# A nanobody against a TusA family sulfurtransferase

## The starting design

The target is a sulfurtransferase TusA family protein from Emcibacteraceae.

Target sequence: MSEEKRKIRELDVSGHKCPIPVLRLRKMLEISAPSSYIRVRATDEMTLLDIPHFCHQAGHALEQQTEESGFYIYLVRKSAKQNKSG

Starting nanobody: QVQLQESGGGLVQAGGSLRLSCAASGSTSGIYITGWYRQAPGKQRELLASILRSGSTYYADSVKDRFTISRDNAKNTVYLQINSLKPEDTAVYYCNSIASLSSYSLGSYWGQGTQVTVSS

Predicted structure:
């Protein structure tokens, strides 16, 4: 068993429009462990601005932002410092 | 790959208007979306408006009655018309574009900003 394996949680917000994708990402991050990963799949082009903006404001890392065939994929890593939300 | 240059800021009296410009150069055909932001001293940056490649637009509730985003594809320029200006609109205004960087990767490109100062 390796403690260094990273669990990547999947968040599929395809078909949802602003502000739903960011709100769901925020909610999932609130219950996520520090330094854990969420892969977000979206179709709303507003997420191209909304998700990076949210990550910057909240202190989370946006490690990848990709596009393929109208799907936008974001790899978000929760800040190591946010072990105590709230 | 993409360079953005804002212009059109300045000092304006309350109730006045300005048209801000975001001129893009480089690989502009790869731009998916361009947004306008502002940041006042001591405040977090806020997203004001955006325009998609399709021409669809988005506005923050705080500005949707007074601000209009538009695009001139021939000039590779996105505009923000800001009307009925108030002292609280005083800020540095930035444009940001998300565009193709490599095969599947997207990049984020910012201009250096243009100052808008609204006097009473």
């Amino acid at each position: 068993m390796s403690e260094e394996k990273r669990k990547i949680r999947e968040l599929d917000v395809s078909g949802h429009k602003c502000p739903i994708p960011v709100l769901r990402l925020r909610k999932m991050l609130e219950i996520s462990a520090p330094s854990s990963y969420i892969r977000v799949r979206a179709t709303d082009e507003m997420t191209l601005l909304d998700i990076p903006h949210f990550c910057h404001q909240a202190g989370h890392a946006l490690e990848q932002q990709t596009e393929e065939s109208g799907f936008y994929i974001y790899l978000v890593r929760k800040s190591a410092k946010q072990n105590k939300s709230g | 790959q993409v360079q953005l240059q804002e212009s059109g800021g300045g000092l304006v009296q309350a109730g006045g208007s300005l048209r801000l410009s975001c001129a893009a150069s480089g690989s502009t055909s790869g731009i998916y979306i361009t947004g306008w932001y502002r940041q006042a001293p001591g405040k977090q940056r806020e997203l004001l408006a955006s325009i998609l490649r399709s021409g669809s637009t988005y506005y923050a509730d705080s500005v949707k009655d007074r601000f209009t985003i538009s695009r001139d594809n021939a000039k590779n320029t996105v505009y923000l018309q800001i009307n009925s200006l108030k002292p609280e609109d005083t800020a540095v205004y930035y444009c940001n574009s998300i565009a193709s960087l490599s095969s599947y990767s997207l990049g984020s490109y910012w201009g250096q900003g243009t100052q808008v100062t609204v006097s009473s």

Numbering runs sequentially along each chain and follows no antibody scheme. All structures and changes in binding described here are computed, and none has been checked by experiment.

The nanobody covers a target helix and a neighbouring strand. Its Ile33 and Ile98 meet Leu48 and Leu49 on the helix, with Tyr32 alongside. CDR2 lies against the target's Glu45 and Met46, framework residues reach His53 and Gln57, and CDR3 makes backbone hydrogen bonds to Gln65 and Glu67 on the strand.

Each mutant is made from the best design so far, called the reference, and compared with it. Mutations are always in the nanobody.

## CDR1 and CDR3 around Leu48 and Leu49

The first mutant has arginine in place of Tyr32, which rests against the target's Leu48, Glu67 and Tyr72 and hydrogen-bonds to Glu67. This is expected to hurt binding. Arg32 forms salt bridges with Glu45 and Glu67 and a hydrogen bond to Tyr72, but the ring's packing is gone and the nanobody's Leu106 loses hold of Gln65. Those losses may outweigh the new charge pairs.

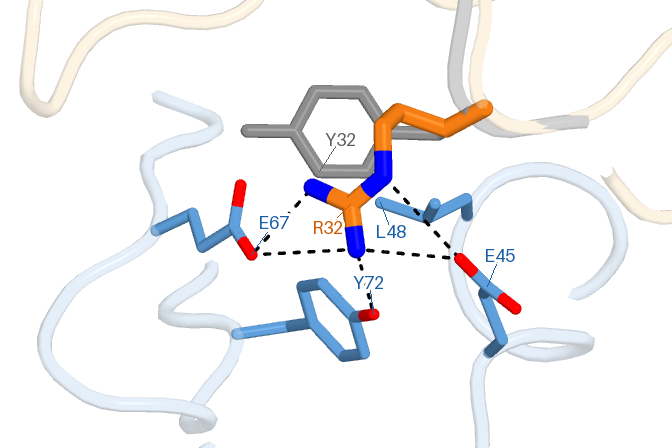
Arginine in place of Tyr32 near Glu45, Leu48, Glu67 and Tyr72, with the old side chain gray, the new one orange and target residues blue. Only one of the repeated predictions is pictured each time, with dashes for its possible hydrogen bonds; only those that persist from model to model count as bonds in the text.

Next come leucine in place of Gly35, which only grazes the target's Leu49, and valine in place of Leu106, which lies along Gln65, Thr66 and Glu67. The pair is expected to hurt greatly. No reliable binding pose emerges. Crowding at 35 or shorter reach at 106 could be responsible.

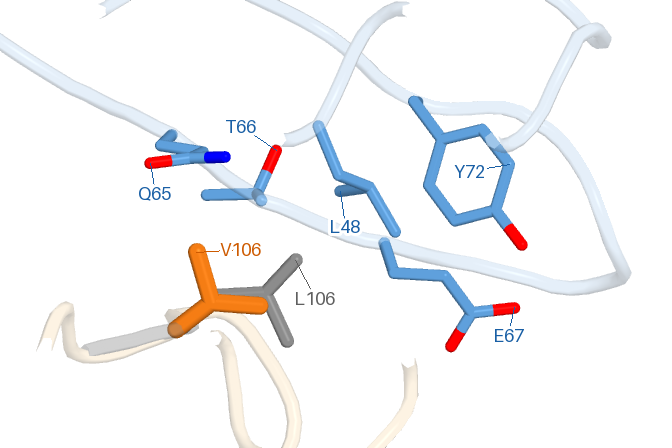
Valine in place of Leu106, overlaid on the reference pose beside Gln65, Thr66 and Glu67.

Phenylalanine in place of Tyr32 removes the hydroxyl from the residue bonded to the target's Glu67, while threonine in place of Ile98 puts a polar group against Leu48 and Leu49. Together they are expected to hurt badly, and the model cannot place the nanobody with confidence. Either a lost hydrogen bond or weaker hydrophobic contact might explain it.

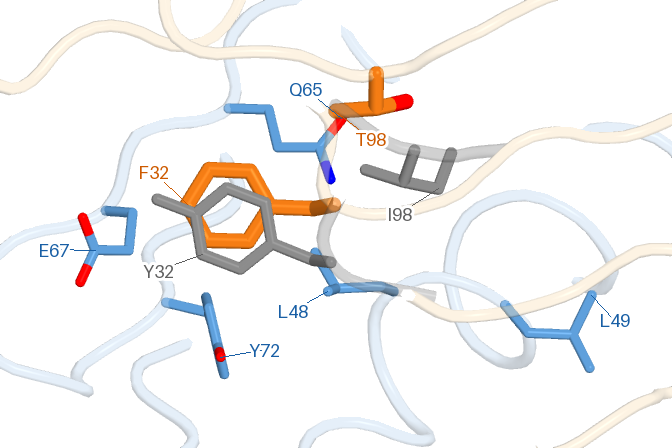
Phenylalanine in place of Tyr32 and threonine in place of Ile98, near Leu48, Leu49 and Glu67.

Lysine in place of Gly35 adds a long, charged side chain at the edge of the target's Leu49. This mutation is expected to hurt severely. The pose becomes uncertain, perhaps because there is little room here for a side chain.

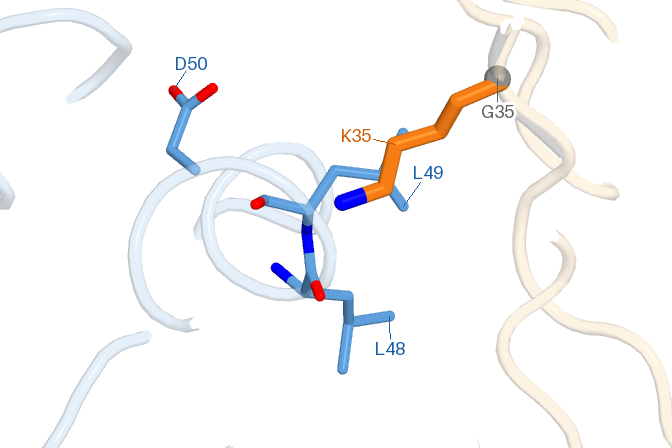
Lysine in place of Gly35, overlaid on the reference pose near Leu48, Leu49 and Asp50.

## CDR3 and CDR1 at the strand

One mutant combines histidine in place of Tyr104 with lysine in place of Ser105. Tyr104 bonds to the target's Glu67 through its backbone and touches Glu68, while Ser105 brushes Gln65 and Thr66. The combination is expected to help and becomes the reference. His104 keeps both contacts, Lys105 only skims the strand, and the nanobody's Arg45 now meets His56. These small shifts do not clearly explain the gain.

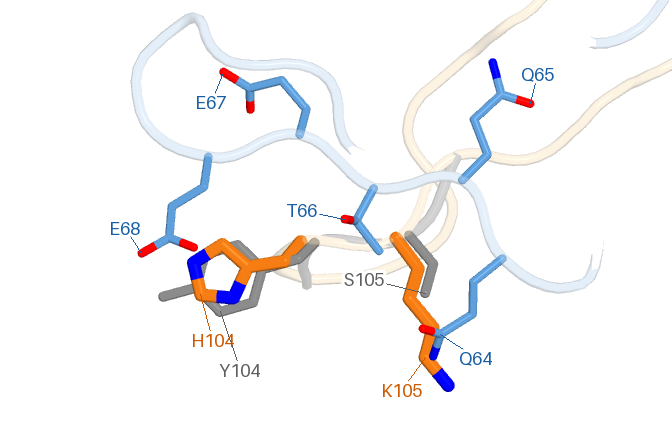
Histidine in place of Tyr104 and lysine in place of Ser105, along Gln64 to Glu68.

Arginine in place of Tyr32 returns, now with phenylalanine in place of Leu106. Tyr32 sits against the target's Leu48, Glu67 and Tyr72, and Leu106 follows Gln65 to Glu67, with a backbone bond to Gln65. The pair is expected to help, and both mutations are carried forward. Arg32 makes the same polar contacts as before and also leans on Glu45 and Leu48. Phe106 gives up the backbone bond but extends to Leu48 and Tyr72. Its ring may replace the packing Tyr32 supplied, although phenylalanine is never tested alone and positions 104 and 105 have also changed since arginine was first tried.

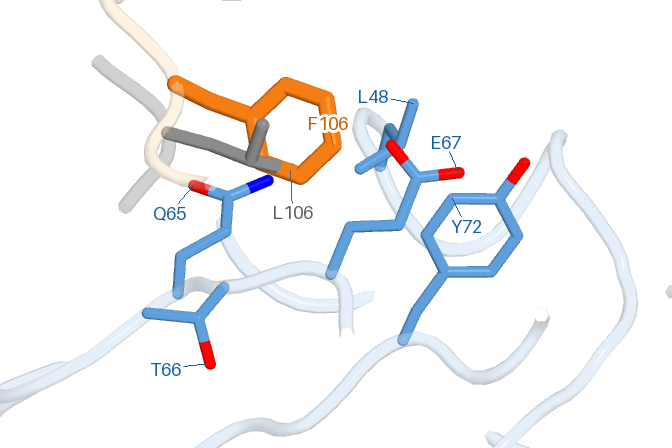
Phenylalanine in place of Leu106, among Leu48, Gln65, Thr66, Glu67 and Tyr72.

## The helix face and its CDR2 edge

Phenylalanine in place of Thr34, which scarcely reaches the target's Leu49, is paired with arginine in place of Leu52, which rests on Glu45. The mutant is expected to hurt binding and is dropped. Arg52 keeps Glu45 and adds a salt bridge to Asp44, while Phe34 gains no real contact. The contacts leave the loss unexplained, though an exposed salt bridge often contributes little.

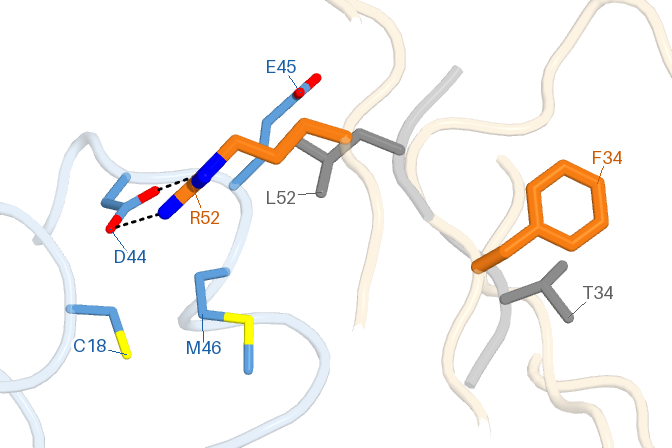
Arginine in place of Leu52 and phenylalanine in place of Thr34, with Asp44, Glu45 and Met46.

Tryptophan in place of Ile98 enlarges a side chain that sits on the target's Leu48 and Leu49. It is expected to hurt a great deal. No dependable pose is found, suggesting that the double ring is too large for the space.

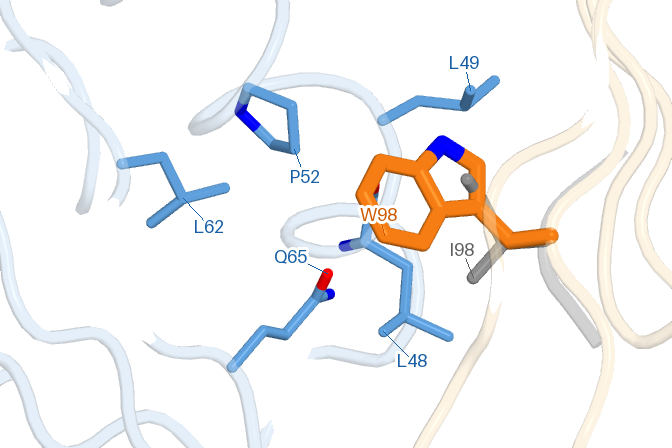
Tryptophan in place of Ile98, near Leu48, Leu49, Pro52, Leu62 and Gln65.

With tryptophan in place of Gly35, the largest side chain takes a position that hardly touches the target's Leu49. This too is expected to hurt greatly. The nanobody has no settled pose, and crowding would account for this result as well as the lysine one.

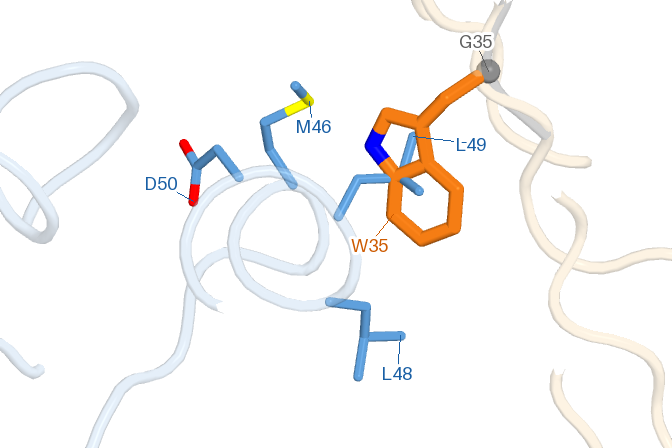
Tryptophan in place of Gly35, overlaid on the reference pose near Met46, Leu48, Leu49 and Asp50.

Leucine in place of Ile98 keeps the same volume against the target's Leu48 and Leu49 but moves the branch point. The swap is expected to hurt. Leu98 holds only Leu48, and the nanobody's Arg32 slips off that residue. Shape therefore seems to matter here as well as hydrophobicity.

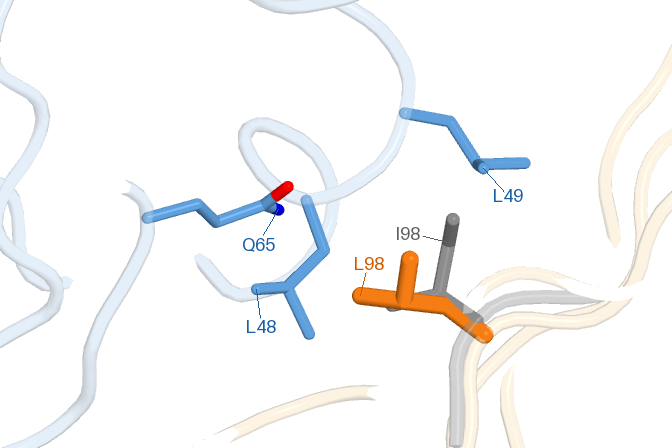
Leucine in place of Ile98, beside Leu48, Leu49 and Gln65.

Aspartate in place of Tyr58 removes a ring lying on the target's Cys18 and Met46. The mutation is expected to help, and it joins the reference. Asp58 keeps Met46, which the nanobody's Leu52 now reaches as Ser50 lets go. CDR2 may settle better around the methionine, but the reason is unclear, since Asp58 also sits near the like charge of the target's Asp50.

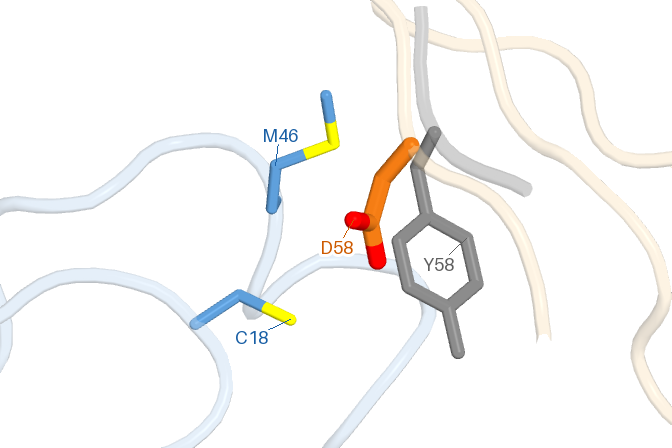
Aspartate in place of Tyr58, near Cys18 and Met46.

## The CDR2 and CDR3 rim

The next mutant has glycine in place of Ser56, which grazes the target's Met46, and leucine in place of Lys105, which has no steady contact. It is expected neither to help nor to hurt, so the reference stands. Gly56 and Leu105 only brush Met46 and Thr66 respectively, and are probably too peripheral to matter much.

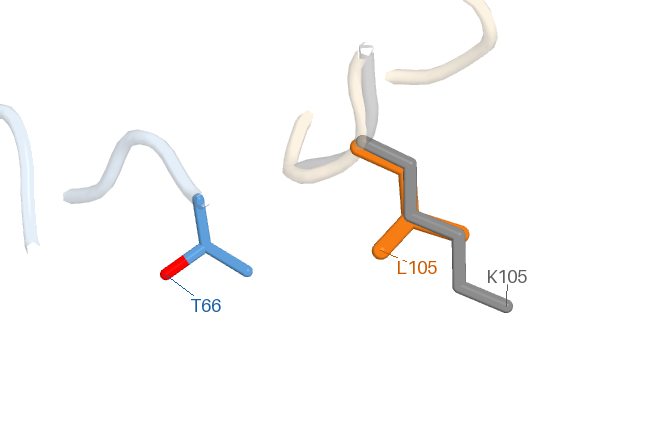
Leucine in place of Lys105, next to Thr66.

## From Glu45 to Leu49

Leucine in place of Ile33 alters a residue spanning the target's Met46, Leu48 and Leu49. It comes with tyrosine in place of Gly35, at the fringe of Leu49. The two are expected to hurt severely. No trustworthy pose results. Bulk at 35 could be enough, so this says little about Leu33.

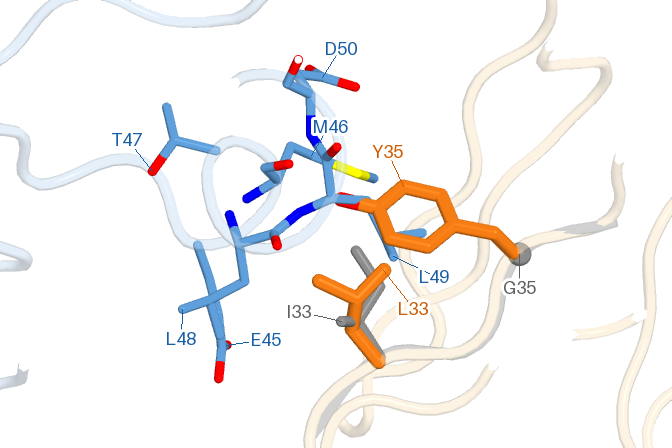
Leucine in place of Ile33 and tyrosine in place of Gly35, overlaid on the reference pose along Glu45 to Asp50.

Valine in place of Ile33 shortens that same side chain, while tyrosine in place of Ser50 enlarges one in faint contact with the target's Met46 and Leu49. This mutant is expected to hurt greatly. Tyr50 presses on both residues, but the nanobody's Val33 and Asp58 lose Met46. The ring may displace its neighbours, or valine may be too short.

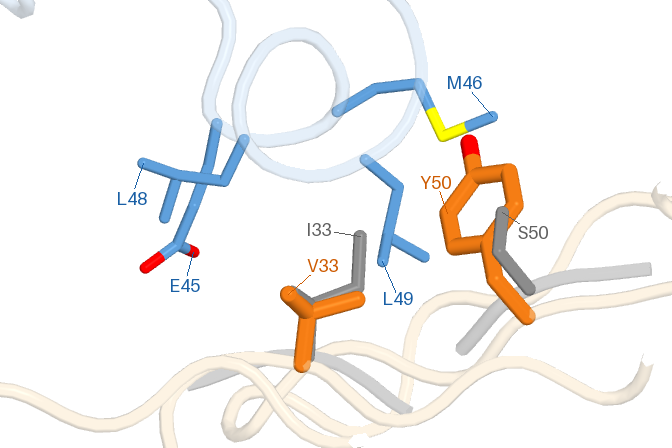
Valine in place of Ile33 and tyrosine in place of Ser50, near Met46, Leu48 and Leu49.

Tyrosine in place of Arg32 restores the original residue where arginine pairs with the target's Glu45 and Glu67. With it comes leucine in place of Ile33, over Met46, Leu48 and Leu49. The combination is expected to hurt badly, leaving the pose unresolved. Lost salt bridges or a poorer fit at 33 could each contribute.

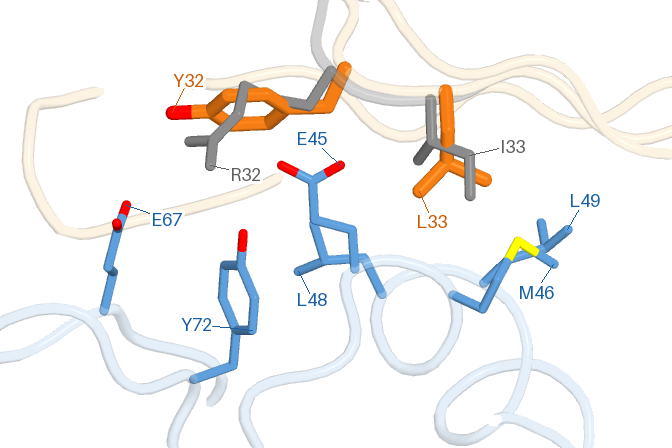
Tyrosine in place of Arg32 and leucine in place of Ile33, near Glu45, Leu48, Leu49 and Glu67.

Another mutant has asparagine in place of Arg32, which bridges the target's two glutamates and bonds to Tyr72, and valine in place of Thr57, which skims Met46. It is expected to hurt heavily. Asn32 retains only Leu48, and Val57 has no lasting contact. The missing polar network is the likelier cause, though the mutations are not separated.

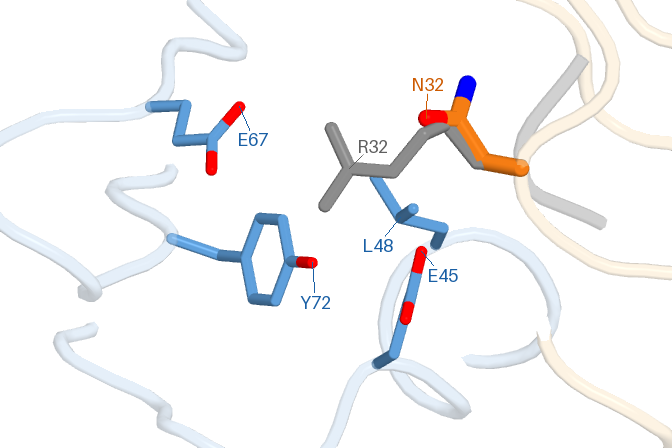
Asparagine in place of Arg32, with Glu45, Leu48, Glu67 and Tyr72.

Phenylalanine in place of Leu52 sets a ring where leucine meets the target's Glu45 and Met46. The mutation is expected to hurt. Phe52 keeps both partners and the nanobody's Ser50 regains Met46, so the contacts give no clear cause. A rigid ring may simply fit less well.

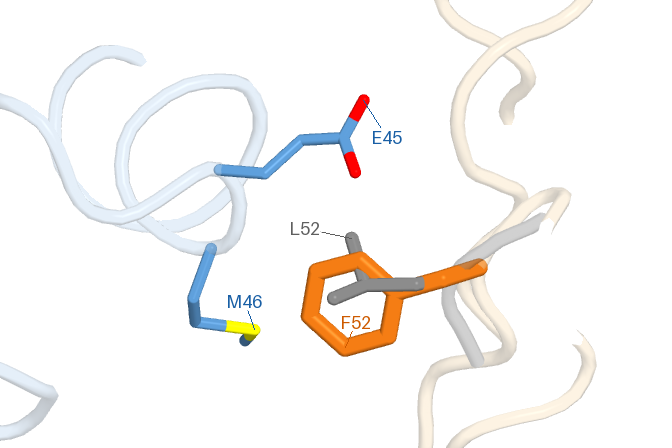
Phenylalanine in place of Leu52, against Glu45 and Met46.

Tryptophan in place of Leu52 brings more bulk to the same two target residues. It is expected to hurt greatly. The model finds no convincing pose, consistent with limited room at a position where every larger residue tried fares worse.

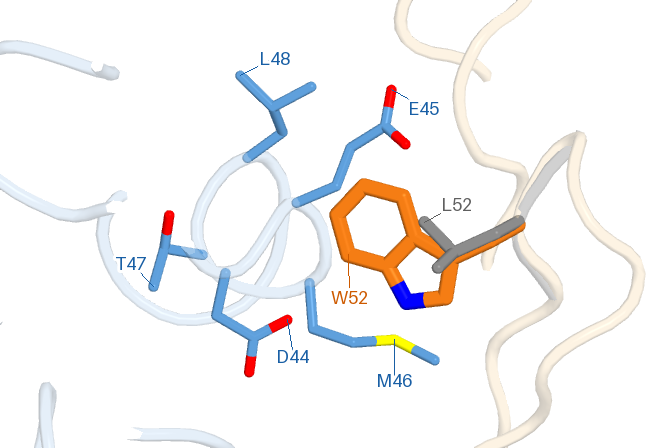
Tryptophan in place of Leu52, overlaid on the reference pose along Asp44 to Leu48.

Valine in place of Ile98 trims one carbon from the side chain on the target's Leu48 and Leu49. It is expected to make little difference and is not kept. Val98 only lightly touches those leucines and Gln65. Since leucine and tryptophan both fare worse, the position may prefer a compact hydrophobic residue branched close to the backbone.

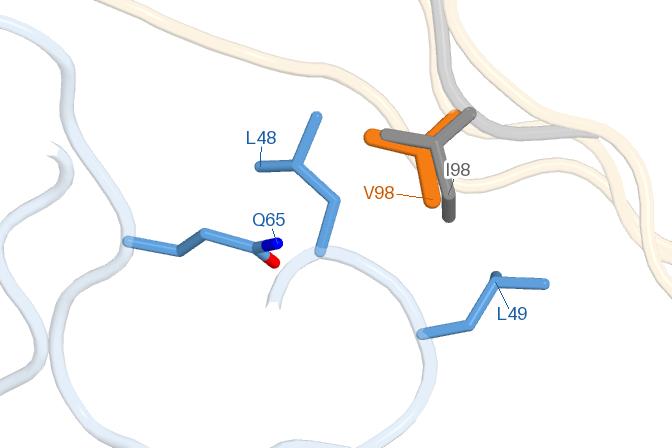
Valine in place of Ile98, near Leu48, Leu49 and Gln65.

## What the target wants

The best design carries Arg32, Asp58, His104, Lys105 and Phe106. It is predicted to bind far better than the starting nanobody, with a confidently modelled interface.

Best design: QVQLQESGGGLVQAGGSLRLSCAASGSTSGIRITGWYRQAPGKQRELLASILRSGSTDYADSVKDRFTISRDNAKNTVYLQINSLKPEDTAVYYCNSIASLSSHKFGSYWGQGTQVTVSS

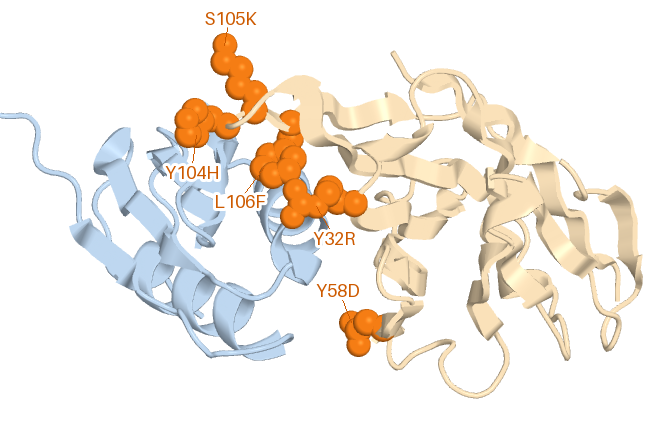
The final complex, with the target pale blue, the nanobody pale orange and side chains that differ from the start as orange spheres.

The predictions favor compact hydrophobic side chains over the target's Met46, Leu48 and Leu49: isoleucine at nanobody position 33, isoleucine or valine at 98, and leucine at 52. They favor Arg32 between the target's Glu45 and Glu67 when Phe106 covers Leu48 and Tyr72, though not arginine alone in the starting design.

Nanobody position 104 holds a backbone bond to the target's Glu67 with either tyrosine or histidine, and the framework stays against His53 and Gln57. Aspartate is preferred to tyrosine at 58, while 56 and 105 appear tolerant.

The predictions argue against replacing Gly35 with anything large, against rings at 52, and against leucine or tryptophan at 98. On this surface, close fit appears to count for more than added bulk or an extra salt bridge.